Interviewer: A phenylalanine on the target sits amid the side chains of our 87-residue minibinder. The target is an HTH cro/C1-type domain-containing protein from the Parcubacteria group.

Its sequence is: MKSKIKTYKTKSGVEYVLFADMKRVALQNPAFRKEYDALGPKYALISAMLDARNKKGMTQAEIAHRAGTTQSAIARFESGRTNPTLEFASRLSRALGARLEIRLLK

The starting binder is: GLIEGEEPVSFPELKEFLKLLKKAGIPVRIIEYEFITSYAVEIELVLELPGGMKAAAVARRPRLPGETEEEAEEAAEEFLEALEELL

What surrounds that phenylalanine?

Designer: Every structure and outcome here is a computed prediction, with no assay behind it. The residue is target F19, and binder E6, V9, L14, F17 and A57 gather around it. The binder's first helix lies across the target's helices, while its third strand pairs with the target's backbone at V17 and F19. Each candidate is compared with the current lead, initially this starting binder.

Interviewer: Does the binder bind better with E13D?

Designer: No, it is predicted to bind about the same. In the first helix, E13 forms a salt bridge with target K23 and a hydrogen bond with Y36. The shorter aspartate loses both and only grazes target Y43, so those polar links seem dispensable. We keep E13.

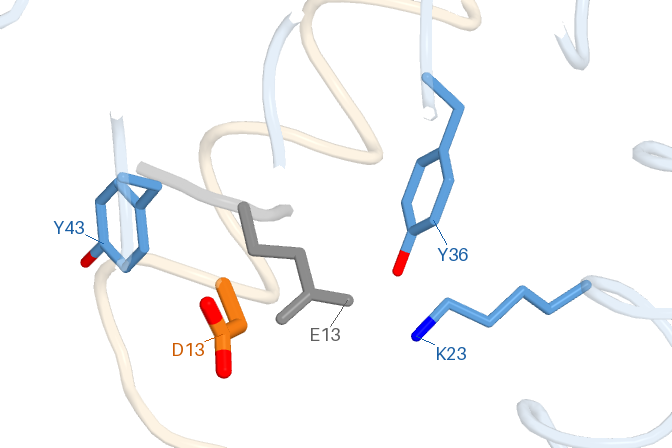
E13D beside target K23, Y36 and Y43, with the old side chain gray, the new one orange and target residues blue. In every panel, a dashed line is a polar contact in that particular model; the discussion ignores those that don't recur across predictions.

Interviewer: True or false: A57V would boost affinity.

Designer: False; predicted affinity stays level. Alanine and valine both reach target F19 from the third strand, and the extra bulk finds no new partner. A57 stays.

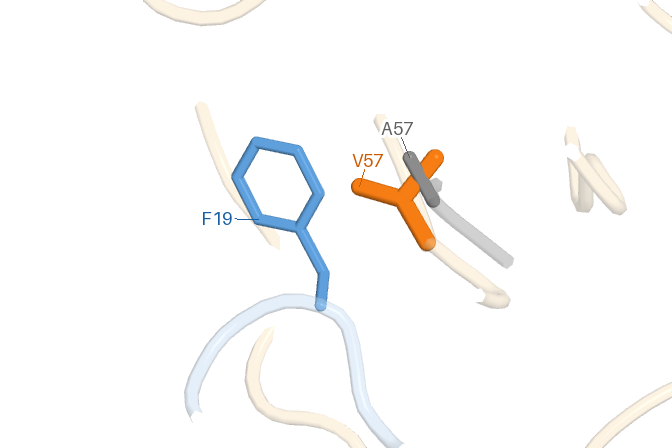
A57V with target F19.

Interviewer: What is the expected outcome of E6Y?

Designer: Probably unchanged binding. From its loop, E6 rests against target L18 and F19 and hydrogen-bonds to the backbone of F19 and A20. Tyrosine merely brushes L18. A new hydrogen bond from binder S10 to target Y43 may compensate. The mutation is left out.

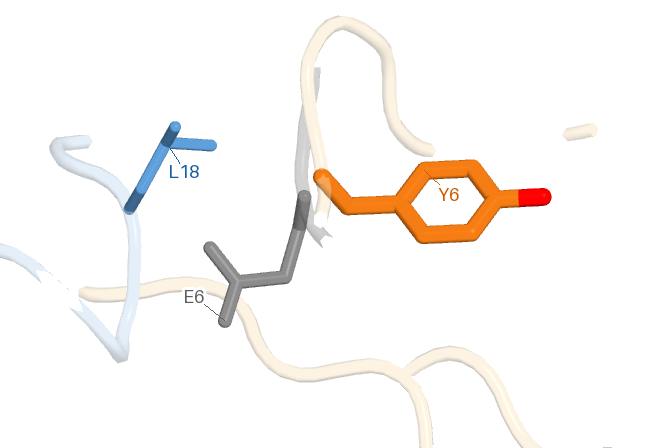
E6Y near target L18, with the old binder laid onto the new pose.

Interviewer: Suppose we introduce G5V. What happens to binding?

Designer: It stays put in the prediction. This loop glycine skims target Y8 and L18. Valine settles against Y8, but neighbouring binder E6 loses its hold on target F19 and A20, perhaps an even trade. We keep glycine.

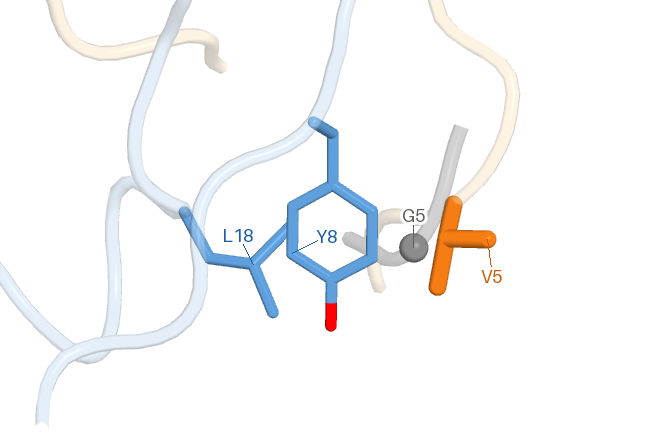
G5V with target Y8 and L18.

Interviewer: Does K15F improve binding?

Designer: Yes, it is predicted to bind far better. In the first helix, K15 hardly reaches target R81, and both are positively charged. Phenylalanine lies against that arginine, and binder F11 gains contact with target S79. The likely explanation is that an aromatic ring suits arginine's flat, charged group and long stem much better than another cation does. This candidate becomes the current lead.

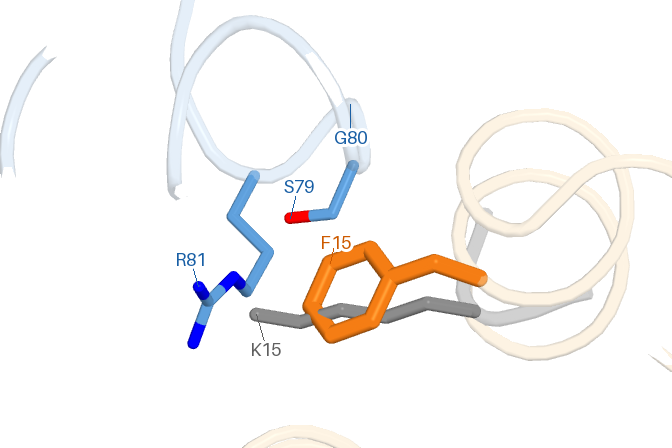
K15F with target S79, G80 and R81.

Interviewer: True or false: L21I with A56M would raise affinity.

Designer: False; computed affinity holds level. Isoleucine keeps the first helix's contact with target F32. Methionine, on the third strand, keeps alanine's contact with target Y16 and its backbone bonds to V17 and F19. Neither reaches anything new, and neither is kept.

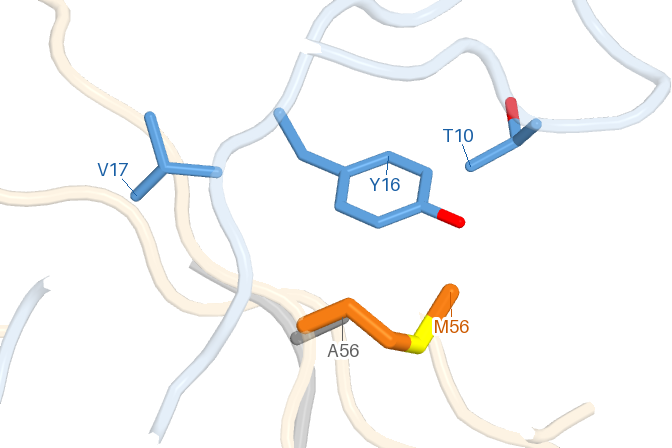
A56M with target T10, Y16 and V17.

Interviewer: What should we expect from A55V together with L64F?

Designer: Probably improved binding. On the third strand, A55 touches target M22, whereas valine also reaches V17 and F19. In a binder loop, L64 meets target R53, and phenylalanine extends that to L50 and Q60. Both plausibly bury more nonpolar surface, but I cannot divide the credit. Both enter the current lead.

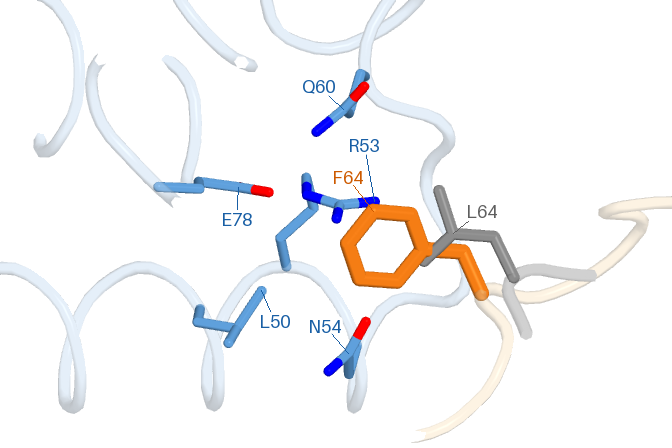
L64F with target L50, R53, N54, Q60 and E78.

Interviewer: And if we introduce E16M?

Designer: Predicted binding increases. In the first helix, E16 touches target L39 and Y43 and forms a salt bridge with K42. Methionine gives up the bridge and L39, lying along K42 and Y43, while binder A24 gains target F32. A flexible nonpolar chain may suit the lysine stem and tyrosine ring better than a charge that must shed water. M16 joins the current lead.

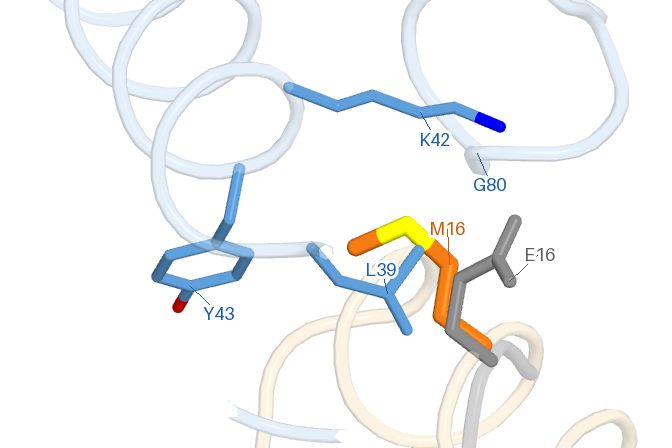
E16M with target L39, K42, Y43 and G80.

Interviewer: Does the binder do better with M53R?

Designer: No, about the same by prediction. On the third strand, M53 contacts target M1 and V17. Arginine retains only V17, suggesting that the M1 contact matters little. M53 stays.

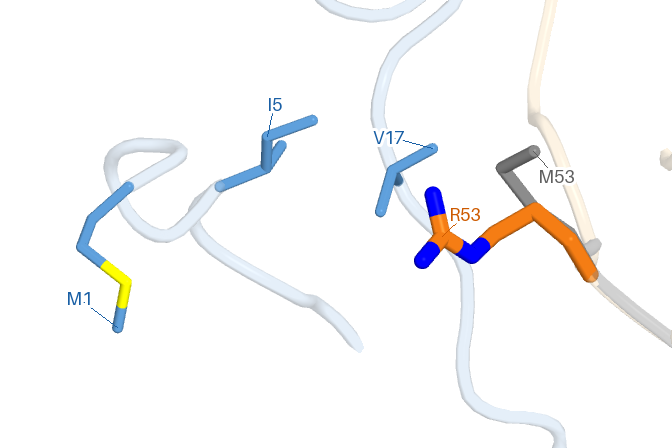
M53R with target M1, I5 and V17.

Interviewer: True or false: F15K would boost affinity now.

Designer: False; predicted affinity falls sharply. F15 covers target G80 and R81. Lysine hydrogen-bonds to the backbone of target S79 instead, while binder F11 and P12 lose contact with that serine. The new bond seems a poor substitute for the ring, which agrees with the earlier swap in the other direction. F15 stays.

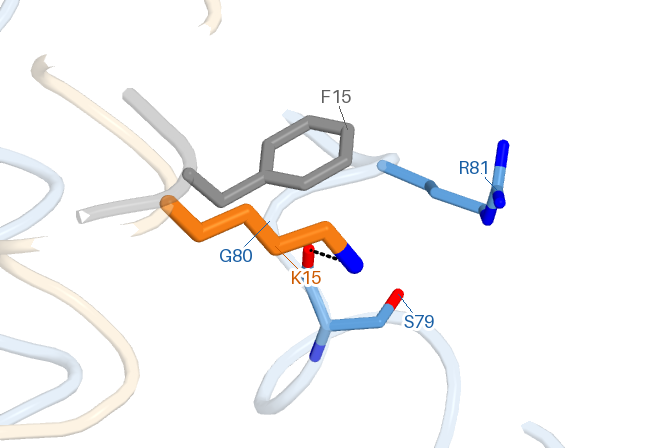
F15K with target S79, G80 and R81.

Interviewer: What is the expected result of L20I?

Designer: Probably diminished binding. Both side chains reach from the first helix to target F32, E35, Y36 and L39, so their partners alone don't explain it. Isoleucine branches closer to the backbone and may seat the helix differently. That would fit binder A24 losing target F32 and binder L49 losing target M22. We keep leucine.

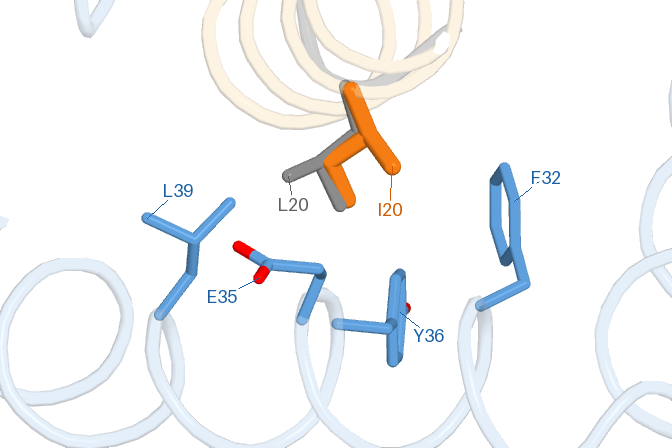
L20I with target F32, E35, Y36 and L39.

Interviewer: Say we introduce K54L and A56V. What happens?

Designer: Modelled binding stays put. Leucine loses K54's contact with target V14, but both positions still touch Y16 and keep their backbone bonds to the target. Strand pairing uses main-chain atoms, which may explain the tolerance. Neither mutation is carried forward.

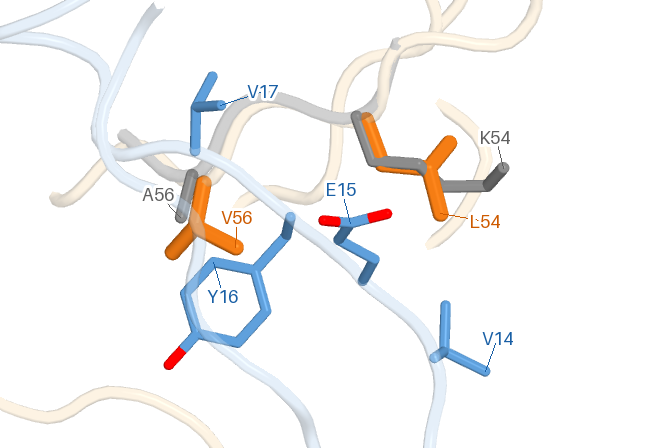
A56V and K54L with target V14, E15, Y16 and V17.

Interviewer: Is binding better with V9W and A82Q?

Designer: No, it is predicted to be worse. In the loop before the first helix, tryptophan adds target K23 to valine's contact with F19. In the second helix, glutamine touches target R81 as alanine does. However, binder E6 loses its hydrogen bond to target F19, and binder E78 loses its salt bridge with R81. Either larger residue could be crowding its neighbours, and both are dropped.

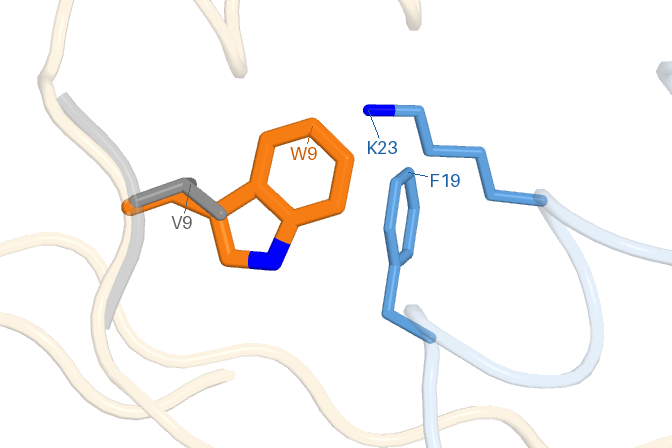
V9W with target F19 and K23.

Interviewer: True or false: F64H with A82E would strengthen binding.

Designer: False; expected affinity goes down. Histidine gains a hydrogen bond to target Q60 but loses the loop phenylalanine's contact with R53. Glutamate adds a salt bridge to target R81. These polar links may not repay the lost packing, or position 82 may prefer a small residue. The pair cannot tell us which, and the current lead stands.

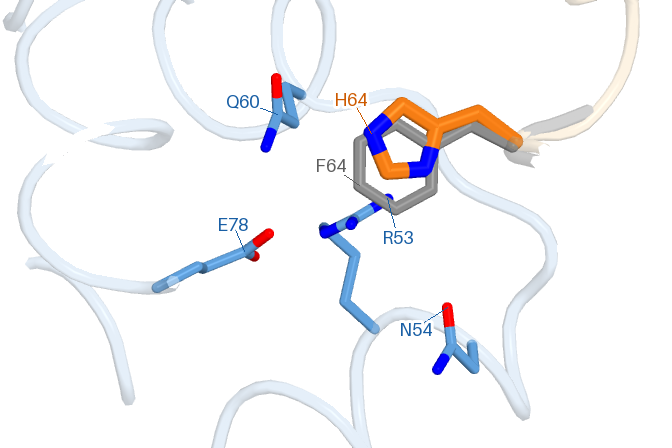
F64H with target R53, N54, Q60 and E78.

Interviewer: What is the outlook for A56V alone?

Designer: Probably unchanged binding. Valine preserves the contact with target Y16 and the strand pairing, although binder E4 and E6 lose some nearby contacts. This also suggests that K54L has little effect in the earlier pair. A56 stays.

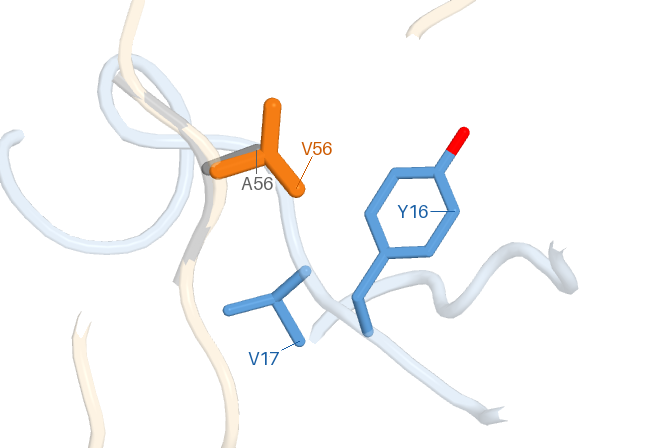
A56V with target Y16 and V17.

Interviewer: What happens if we introduce A56G and A57L?

Designer: Binding is predicted to stay put. Glycine gives up target Y16 yet keeps the backbone bonds to V17 and F19, and leucine touches F19 as alanine does. The strand again seems to depend little on these side chains. We keep both alanines.

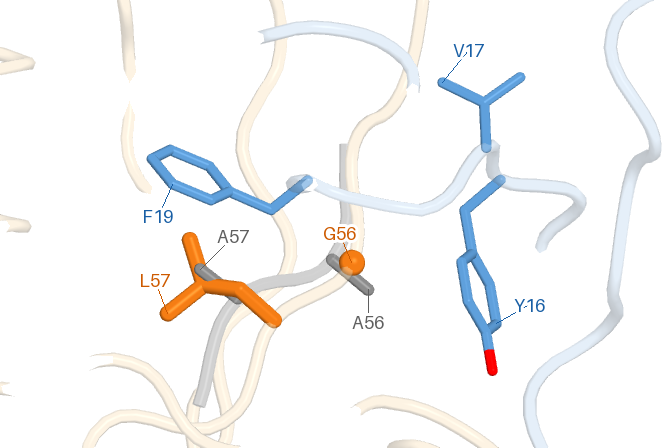
A56G and A57L with target Y16, V17 and F19.

Interviewer: Does P12K make a better binder?

Designer: No, the prediction is about the same. Near the start of the first helix, P12 nestles against target Y43, I46 and S79. Lysine keeps those partners and adds a hydrogen bond to S47, which may be worth little when water can bond there too. Proline stays.

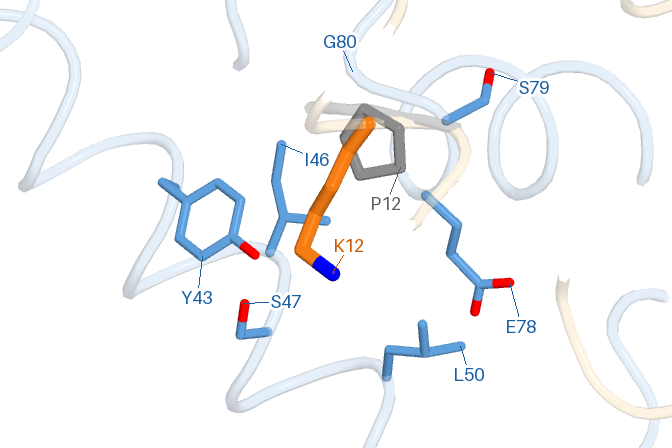
P12K with target Y43, I46, S47, L50, E78, S79 and G80.

Interviewer: True or false: G5A with L20F would boost affinity.

Designer: False; computed affinity drops steeply. Alanine, like the loop glycine, only grazes target L18, though binder E6 loses its contacts with target F19. Phenylalanine keeps target F32, E35 and Y36 but loses L39. I suspect the ring fits poorly, since position 20 is sensitive even to isoleucine and position 5 tolerates valine in an earlier lead. Still, L20F is not isolated here. Neither is kept.

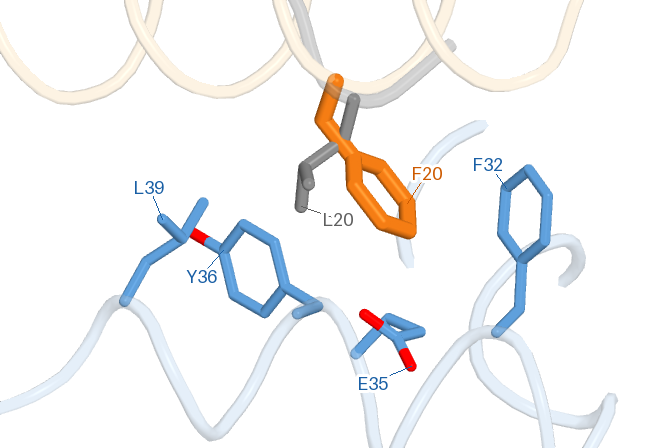
L20F with target F32, E35, Y36 and L39.

Interviewer: What is the expected outcome of M53A?

Designer: Probably unchanged binding. Alanine loses target M1 and V17 and makes no lasting contact of its own. As with arginine, this suggests that the side chain at this strand position contributes little. The current lead keeps M53.

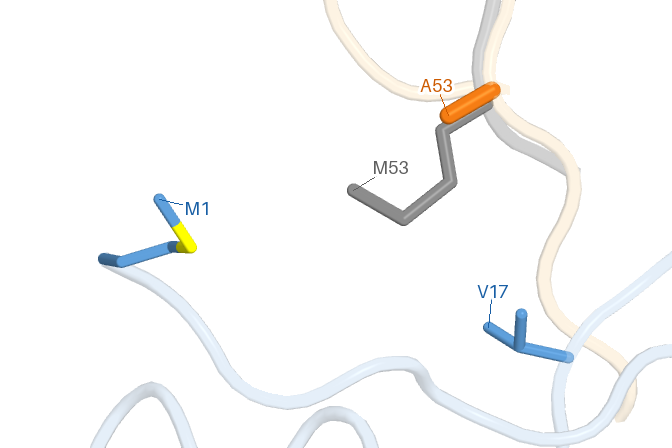
M53A with target M1 and V17.

Interviewer: Which design is best overall?

Designer: The one carrying K15F, E16M, A55V and L64F. It is predicted to bind far better than the start, with a confidently modelled interface.

Its sequence is: GLIEGEEPVSFPELFMFLKLLKKAGIPVRIIEYEFITSYAVEIELVLELPGGMKVAAVARRPRFPGETEEEAEEAAEEFLEALEELL

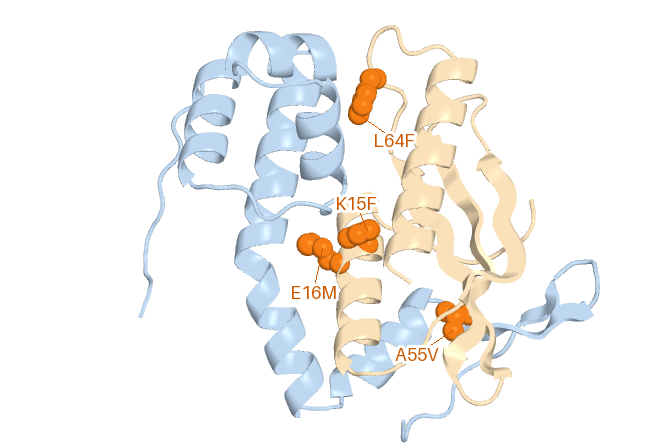
The whole final complex, with the target pale blue, the binder pale orange and side chains that differ from the start as orange spheres.

Interviewer: So what does this target want from a binder?

Designer: The predictions favor nonpolar coverage from the first helix. The clearest case is an aromatic ring at binder position 15, against target G80 and R81. They also favor methionine at 16, along target K42 and Y43, and leucine at 20, among target F32, E35, Y36 and L39. Binder F17 sits centrally against target F19, M22, K23, F32 and Y36, though no candidate tests it.

Beside that helix, the models keep a strand paired with the backbone of target V17 and F19. They favor, as a pair, binder V55 against target V17, F19 and M22, and binder F64 against target R53 and Q60. Binder positions 53, 54, 56 and 57 appear fairly forgiving.

The predictions argue against lysine at 15 and isoleucine at 20. Phenylalanine at 20, tryptophan at 9, histidine at 64 and larger polar residues at 82 also look risky, though each appears only in a pair. An added hydrogen bond or salt bridge is no guarantee of better predicted binding here, and the gains come with nonpolar side chains that fit.